Nanobody variants against a formyltransferase family protein

Target sequence: MKYVLCAHRDWAKKLFVKLSKKYKSFILLENPKTLTFSYLEQIQPKYIFFPDWSWIIPSKIVNTFSCVCIHESNLPKFRGGSPLQNQIIRGITKTKSTAFIMNEKLDSGDILLQKDLSLEGSIDEIFDRMIENDFKIISEIINGKFSRRKQNGHPTVFKRRLPEQSELKNLNFSKLYLYNFIRMLSDPYPNAFIKIGKRKIVFKNANFDGKNLHCEVSIE

Starting nanobody, numbered sequentially along the chain: QVQLQESGGGLVQAGGSLRLSCAASGNTSGIVLMGWYRQAPGKEREFVASIISTGETNYADSVKGRFTISRDNAKNTVYLQMNSLKPEDTAVYYCAVRVNLSSRTPLRARYWGQGTQVTVSS

The two are predicted to dock like this:
């Protein structure tokens, strides 16, 4: 019995390591060029999981294999790219890890499982919660512990954030907004920055104590 | 609950041809892919060819240009025309399908035939 995990960020590779300790038959695909119809037919996976995948998946793969995506929102809200950032910047602190069946439409397939996901703290703390949620979700799906339902409600769709969108034009925002903006763009995301003259001040490691916002900066 | 009935295997000389057939019966309305795999003694089962419901085909590199997969949708039957056969093509050939079982599972389950022996002598 073989399973495929399609993932490219470090947190999702840590998820693969955790899964591989429990399931010896997991295969990691990190590169979209290795995700081919011919390869999948050769290895015959029972499930293909996408906890972290930034590329379009060919229709014939999605329509032929058992493809399951895990998305960090309460679907149908926040379909599309950068779900963590698009929610955090809007002040959302509680969301879902949602596993759903992939089809040809963006993030619109039937939901299999959801687990609560806190968006508080650093990006690394959020990634740790995502690893734990996704490990449980994938394990439950493999063991047949899920219930399939259509997504209900009015969807919202957002584009993936671009590096240019990490620029703060000024600091005329609440301290809470600045805290969210900086922390959500910590590594591996394009870090928050402001341009002053010919220099770029890059913001890192934000901490907000309710009164003052503290962070580290690099001047480039 | 799909049953697969394979036919057409046998012994053939190198350079010869064979045509394999596989008829699917039972709950066939959810079939999304039909294909052929093969297993030589002491080796793992390997992909040979497949055809999806839209008619698009895929082939292993080792058989491209020699093998042709086709499908008769009315009969739920898949064919493998094997030309220019080589001793390396000697294997048990398995028909396989992928099926959407129901609206309650994401699983596209695989069903396998019993296999048919193809032997290519030099």
């Amino acid at each position: 019995m073989k399973y495929v995990l399609c993932a490219h960020r470090d947190w999702a590779k840590k998820l693969f390591v955790k899964l591989s300790k429990k399931y010896k038959s997991f295969i990691l695909l990190e590169n979209p060029k290795t995700l081919t119809f011919s390869y999948l037919e050769q290895i015959q996976p029972k499930y293909i999981f996408f906890p972290d995948w930034s590329w379009i998946i060919p229709s014939k793969i999605v329509n032929t294999f058992s493809c399951v995506c895990i998305h960090e929102s309460n679907l149908p809200k926040f379909r599309g790219g950068s779900p963590l950032q698009n929610q955090i910047i809007r002040g959302i602190t509680k969301t879902k890890s949602t596993a759903f069946i992939m089809n040809e439409k963006l993030d619109s397939g039937d939901i299999l499982l959801q687990k609560d996901l806190s968006l508080e703290g650093s990006i690394d703390e959020i990634f740790d919660r995502m690893i734990e949620n996704d490990f449980k979700i994938i394990s439950e799906i493999i063991n047949g512990k899920f219930s399939r339902r259509k997504q209900n409600g009015h969807p919202t769709v957002f584009k993936r954030r671009l590096p240019e969108q990490s620029e703060l034009k000024n600091l005329n925002f609440s301290k809470l907004y600045l805290y969210n903006f900086i922390r959500m763009l910590s590594d591996p995301y394009p870090n928050a920055f402001i341009k002053i003259g010919k220099r770029k001040i890059v913001f890192k490691n934000a901490n907000f104590d309710g009164k003052n916002l503290h962070c580290e900066v690099s001047i480039e | 609950q799909v049953q697969l009935q394979e036919s057409g295997g046998g012994l053939v000389q190198a350079g010869g041809s064979l045509r394999l057939s596989c008829a699917a019966s039972g709950n066939t309305s959810g079939i999304v892919l039909m294909g052929w795999y093969r297993q030589a003694p002491g080796k793992e089962r390997e992909f040979v060819a497949s055809i999806i419901s839209t008619g698009e085909t895929n082939y292993a590199d080792s058989v491209k240009g020699r093998f042709t997969i086709s499908r008769d949708n009315a009969k739920n039957t898949v064919y493998l025309q094997m030309n220019s056969l080589k001793p390396e093509d000697t294997a048990v050939y398995y028909c396989a399908v992928r099926v959407n079982l129901s609206s309650r599972t994401p699983l596209r389950a695989r069903y396998w035939g019993q296999g048919t022996q193809v032997t290519v002598s030099s």

All structures and binding outcomes here come from computation, and none has been measured.

1. What follows from T105K+R110N in the binder's CDR3? Prediction: Modelled binding is about the same, so the starting design remains the reference. K105 trades a backbone hydrogen bond to target R148 for packing and hydrogen bonds at target G144 and F146. N110 keeps a hydrogen bond to target Q44 but loses arginine's other contacts there. With binder P106 and L107 also shedding some packing, gains and losses may cancel.

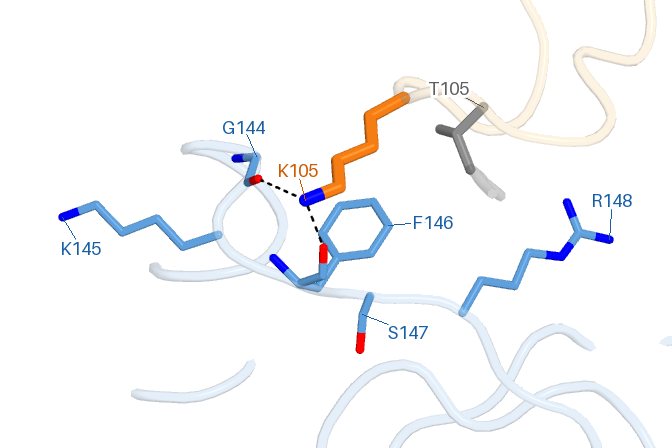
T105K, with the old side chain gray, the new one orange and target G144 through R148 blue. Here and below, any dashes link polar atoms that lie close in one sampled model; the text follows the consensus of the predictions, so the two can differ.

2. How does the binder fare with N58Q+S103Y, in CDR2 and CDR3? Prediction: Predicted affinity falls sharply. In the reference, N58 lies against target F37 and hydrogen-bonds to target S38, while the S103 backbone bonds to target R148. Both replacements add bulk, but the variant cannot be placed reliably, leaving the cause unclear.

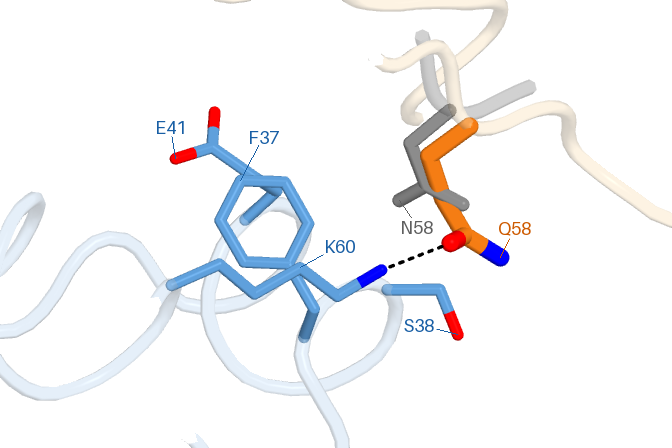
N58Q beside target F37, S38, E41 and K60.

3. What does N58T+R108F do in the same loops? Prediction: Predicted binding is stronger, and this variant becomes the reference. T58 packs against target F37 and S38 and hydrogen-bonds to target K60. F108 gives up arginine's side-chain hydrogen bonds but still covers target N63, T64 and F65, a surface that may suit an uncharged ring. Elsewhere, binder R98 gains a salt bridge to target E41, while backbone bonds to target R148 disappear. Neither replacement can be credited alone.

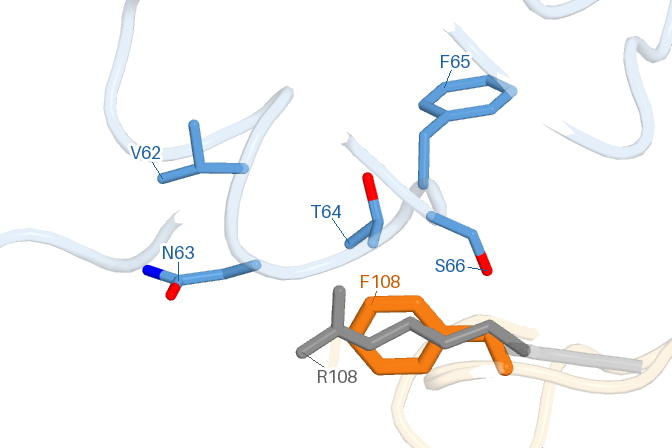
R108F beside target V62 through S66.

4. What is the effect of T105N in CDR3? Prediction: Predicted affinity holds about level, and the reference stays. Threonine only grazes target F146, whereas asparagine rests against it. That extra contact from a small polar side chain appears to add little.

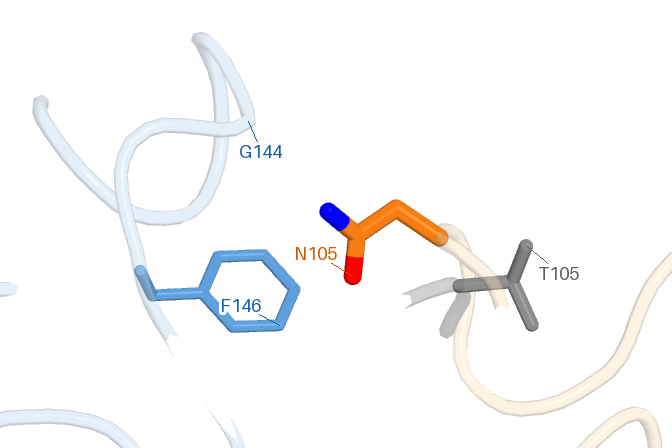
T105N with target G144 and F146.

5. How does L33F+S103N, in CDR1 and CDR3, compare? Prediction: It brings a large predicted loss. L33 contacts target F37 and T64, whereas F33 contacts F37 and E41. Hydrogen bonds vanish from binder Y37 and R98 to target Q44, and from binder S50 to target E41. Position 103 loses only a faint contact with target R148, so disruption by the larger ring is a plausible, though unisolated, cause.

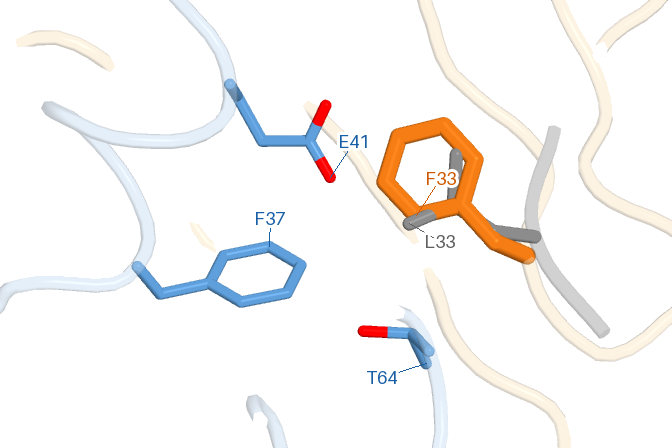
L33F among target F37, E41 and T64.

6. What happens with I52E+T58F in CDR2? Prediction: Predicted binding is much weaker. In the reference, both positions contact target K60, and T58 also meets target F37 and S38. Glutamate could in principle pair with the lysine, but no dependable bound arrangement emerges. Lost hydrophobic contact at 52 or crowding at 58 may be responsible.

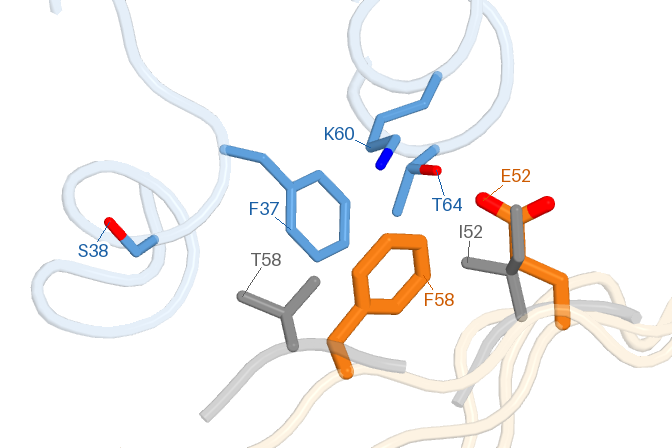
I52E+T58F near target F37, S38, K60 and T64.

7. Where does L33N+R98F, in CDR1 and CDR3, leave the binder? Prediction: The variant is far inferior by the score, and its placement is uncertain. L33 supplies nonpolar contact with target F37 and T64, while R98 forms a salt bridge to target E41 and hydrogen bonds to target Q44 and the T64 backbone. Asparagine is less suited to the first role and phenylalanine cannot fill the second, so either could explain the loss.

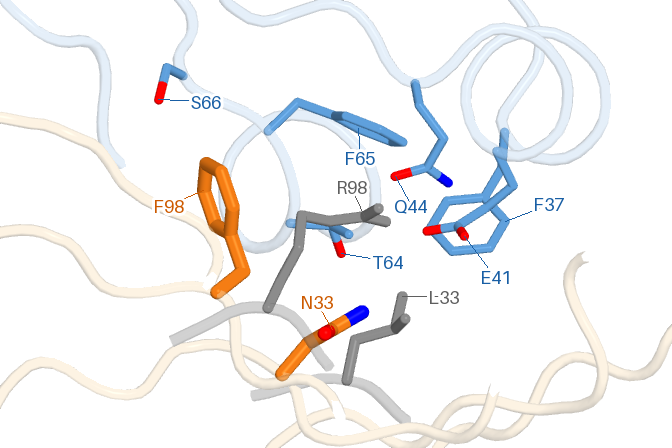
L33N+R98F with target F37, E41, Q44, T64 and F65.

8. What comes of I52F+F108W, in CDR2 and CDR3? Prediction: Predicted affinity falls steeply. In the reference, I52 leans on target K60, and F108 lies along target N63, T64 and F65. Either larger side chain might overfill its site, but there is no trustworthy model of the complex to show this.

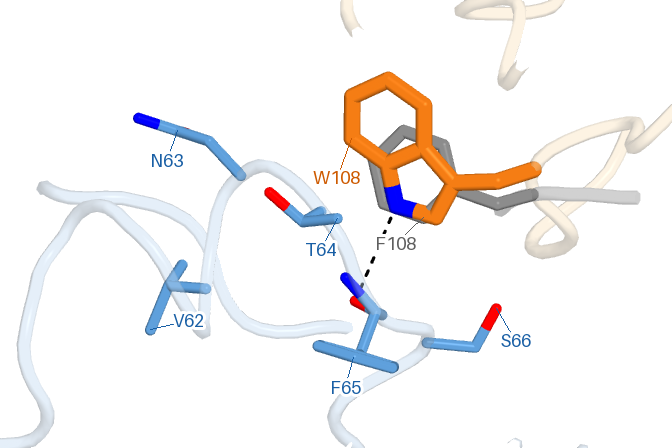
F108W beside target V62 through S66.

9. How does the binder respond to N100R in CDR3? Prediction: Predicted affinity rises, and R100 is carried into the new reference. Neither residue makes lasting contact with the target. Elsewhere, binder L33 gains contact with target E41 and binder L107 with target F146, while binder R45 loses a backbone bond to target Q42. The effect may be indirect, as the contacts do not clearly explain it.

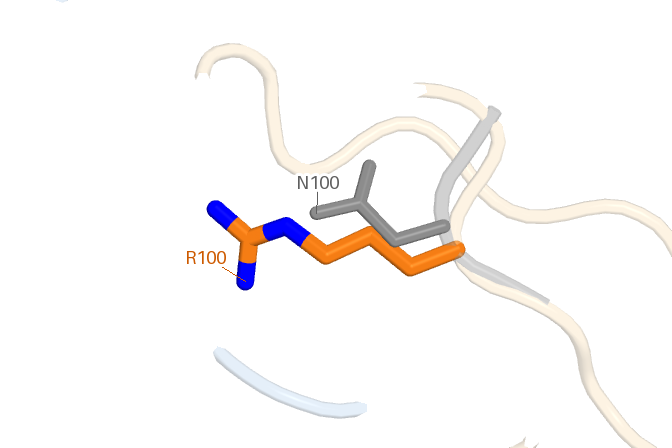
N100R, with no target residue near enough to draw.

10. What does Y59L do in CDR2? Prediction: Predicted binding is weaker. Tyrosine just brushes target S38, and leucine makes no persistent contact. So small a difference hardly explains the result, though tyrosine might help support the binder's own loop.

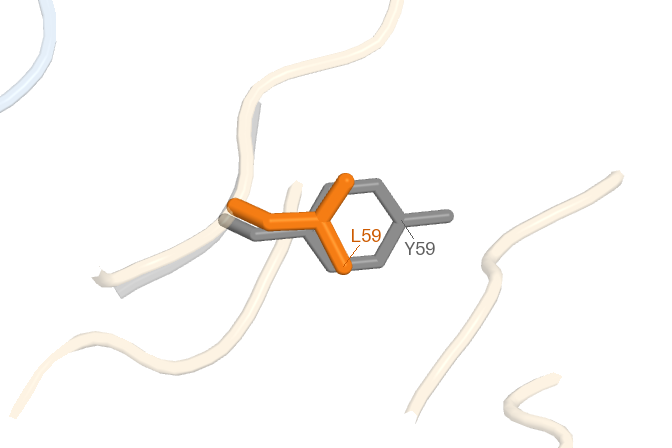
Y59L, with no target residue within drawing range.

11. What follows from L107F+R110S in CDR3? Prediction: This variant is superior by the score and becomes the reference. F107 keeps leucine's contacts with target I101, F146 and R148 and also reaches target Y47 and L112, suggesting that the ring fills this largely hydrophobic patch more fully. S110 retains only a hydrogen bond to target Q44, against which binder W112 now packs. Binder T105 gains contact with target D110, while binder T58 loses packing at target F37 and S38. The two replacements' contributions cannot be separated.

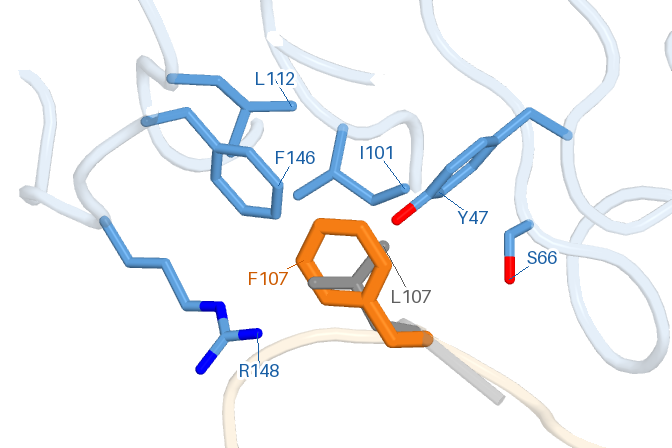
L107F among target Y47, I101, L112, F146 and R148.

12. How does E56Q in CDR2 compare? Prediction: Modelled binding is essentially unchanged, and E56 stays. Its salt bridge with target K60 gives way to a glancing contact, suggesting that this charge pair contributes little overall.

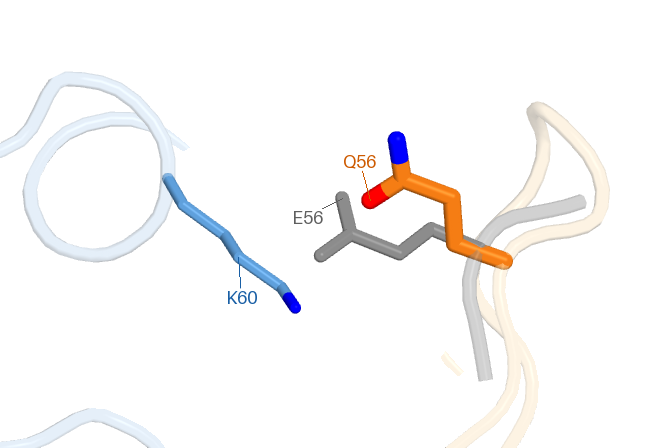
E56Q beside target K60.

13. What happens with R104E+P106F in CDR3? Prediction: The result is a predicted loss. E104 forfeits arginine's salt bridge to target D110 and makes a backbone bond to target R148. Position 106 shifts from target I101 and N103 to V62, M102 and N103. Binder T105 also loses its packing at target D110, as does binder F107 at target R148. Charge reversal or removal of the rigid proline may rearrange the loop.

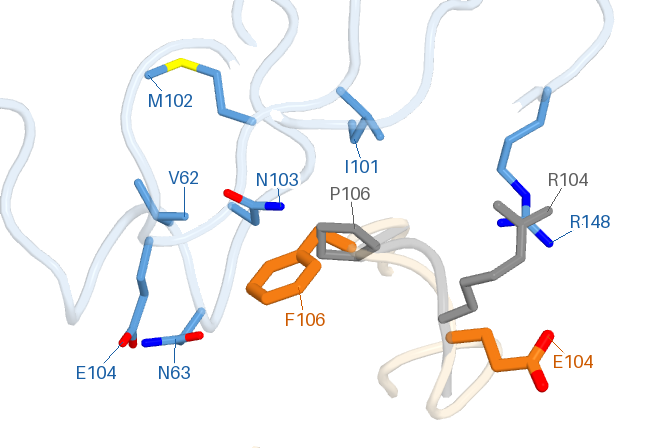
R104E+P106F with target V62, I101, M102, N103 and R148.

14. What is the effect of S50E+R104S, in CDR2 and CDR3? Prediction: Predicted binding is far weaker, with no reliable fit to the target. In the reference, S50 hydrogen-bonds to target E41 and R104 pairs with target D110. Glutamate at 50 would bring like charges together, and serine at 104 cannot form the salt bridge, so both may contribute.

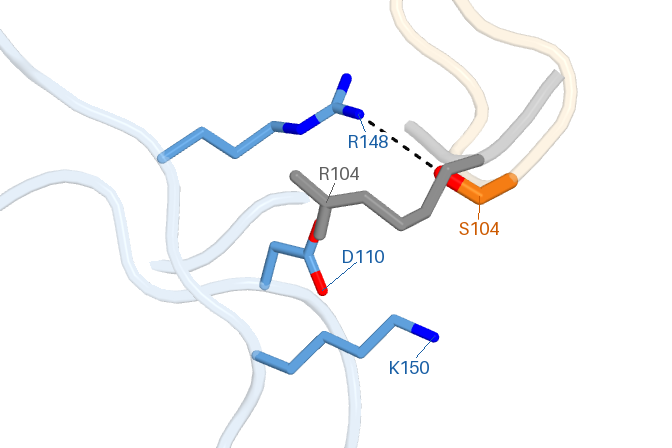
R104S near target D110, R148 and K150.

15. How does the binder fare with P106A+F108L in CDR3? Prediction: It is roughly equal by the score, so the reference stands. A106 exchanges packing at target I101 and N103 for a backbone bond to target R148. L108 lies against target F65 and S66, leaving N63 and T64. Binder I52 picks up target T64 and binder T58 regains target F37, which may offset the losses.

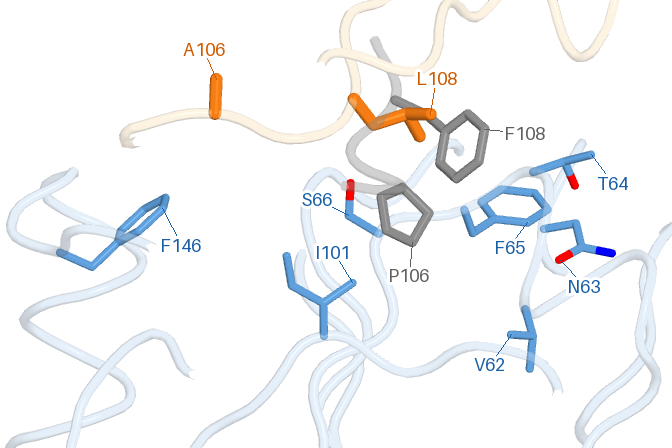
P106A+F108L with target V62 through S66, I101 and F146.

The best design overall is variant 11, which carries N58T+N100R+L107F+R108F+R110S. Its predicted binding is far stronger than the starting design's, and its interface is modelled with confidence.

Final sequence: QVQLQESGGGLVQAGGSLRLSCAASGNTSGIVLMGWYRQAPGKEREFVASIISTGETTYADSVKGRFTISRDNAKNTVYLQMNSLKPEDTAVYYCAVRVRLSSRTPFFASYWGQGTQVTVSS

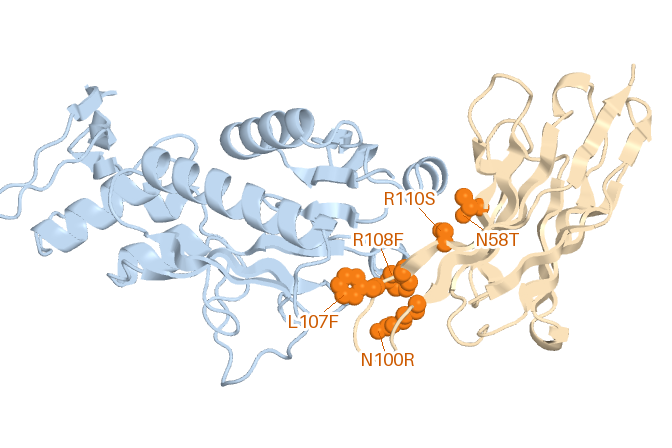
The final complex, with the target pale blue, the binder pale orange and side chains that differ from the start as orange spheres.

Against this target, the predictions favor hydrophobic side chains at two CDR3 positions. Binder F107 covers the target patch of Y47, I101, L112 and F146, while binder F108 lies along target N63, T64 and F65. Leucine also serves at 108 when paired with A106. Binder L33 and I52 provide aliphatic contact with target F37.

The predictions also favor keeping the polar network around target E41 and Q44, supplied by binder Y37, S50 and R98, with a small hydrogen-bonding residue sufficient at 110. The preferred binder has a compact threonine at 58 and arginine at 104 facing target D110, along with Y59 and R100, whose value direct contacts do not explain. Binder positions 56 and 105 tolerate the polar replacements tried.

The changes to avoid in the binder are larger side chains at 33, 52 and 58, tryptophan at 108, phenylalanine at 106, asparagine at 33, acids at 50 and 52, and removal of R98 or R104. Each appears only in a paired replacement with weaker predicted binding, so its individual cost remains uncertain.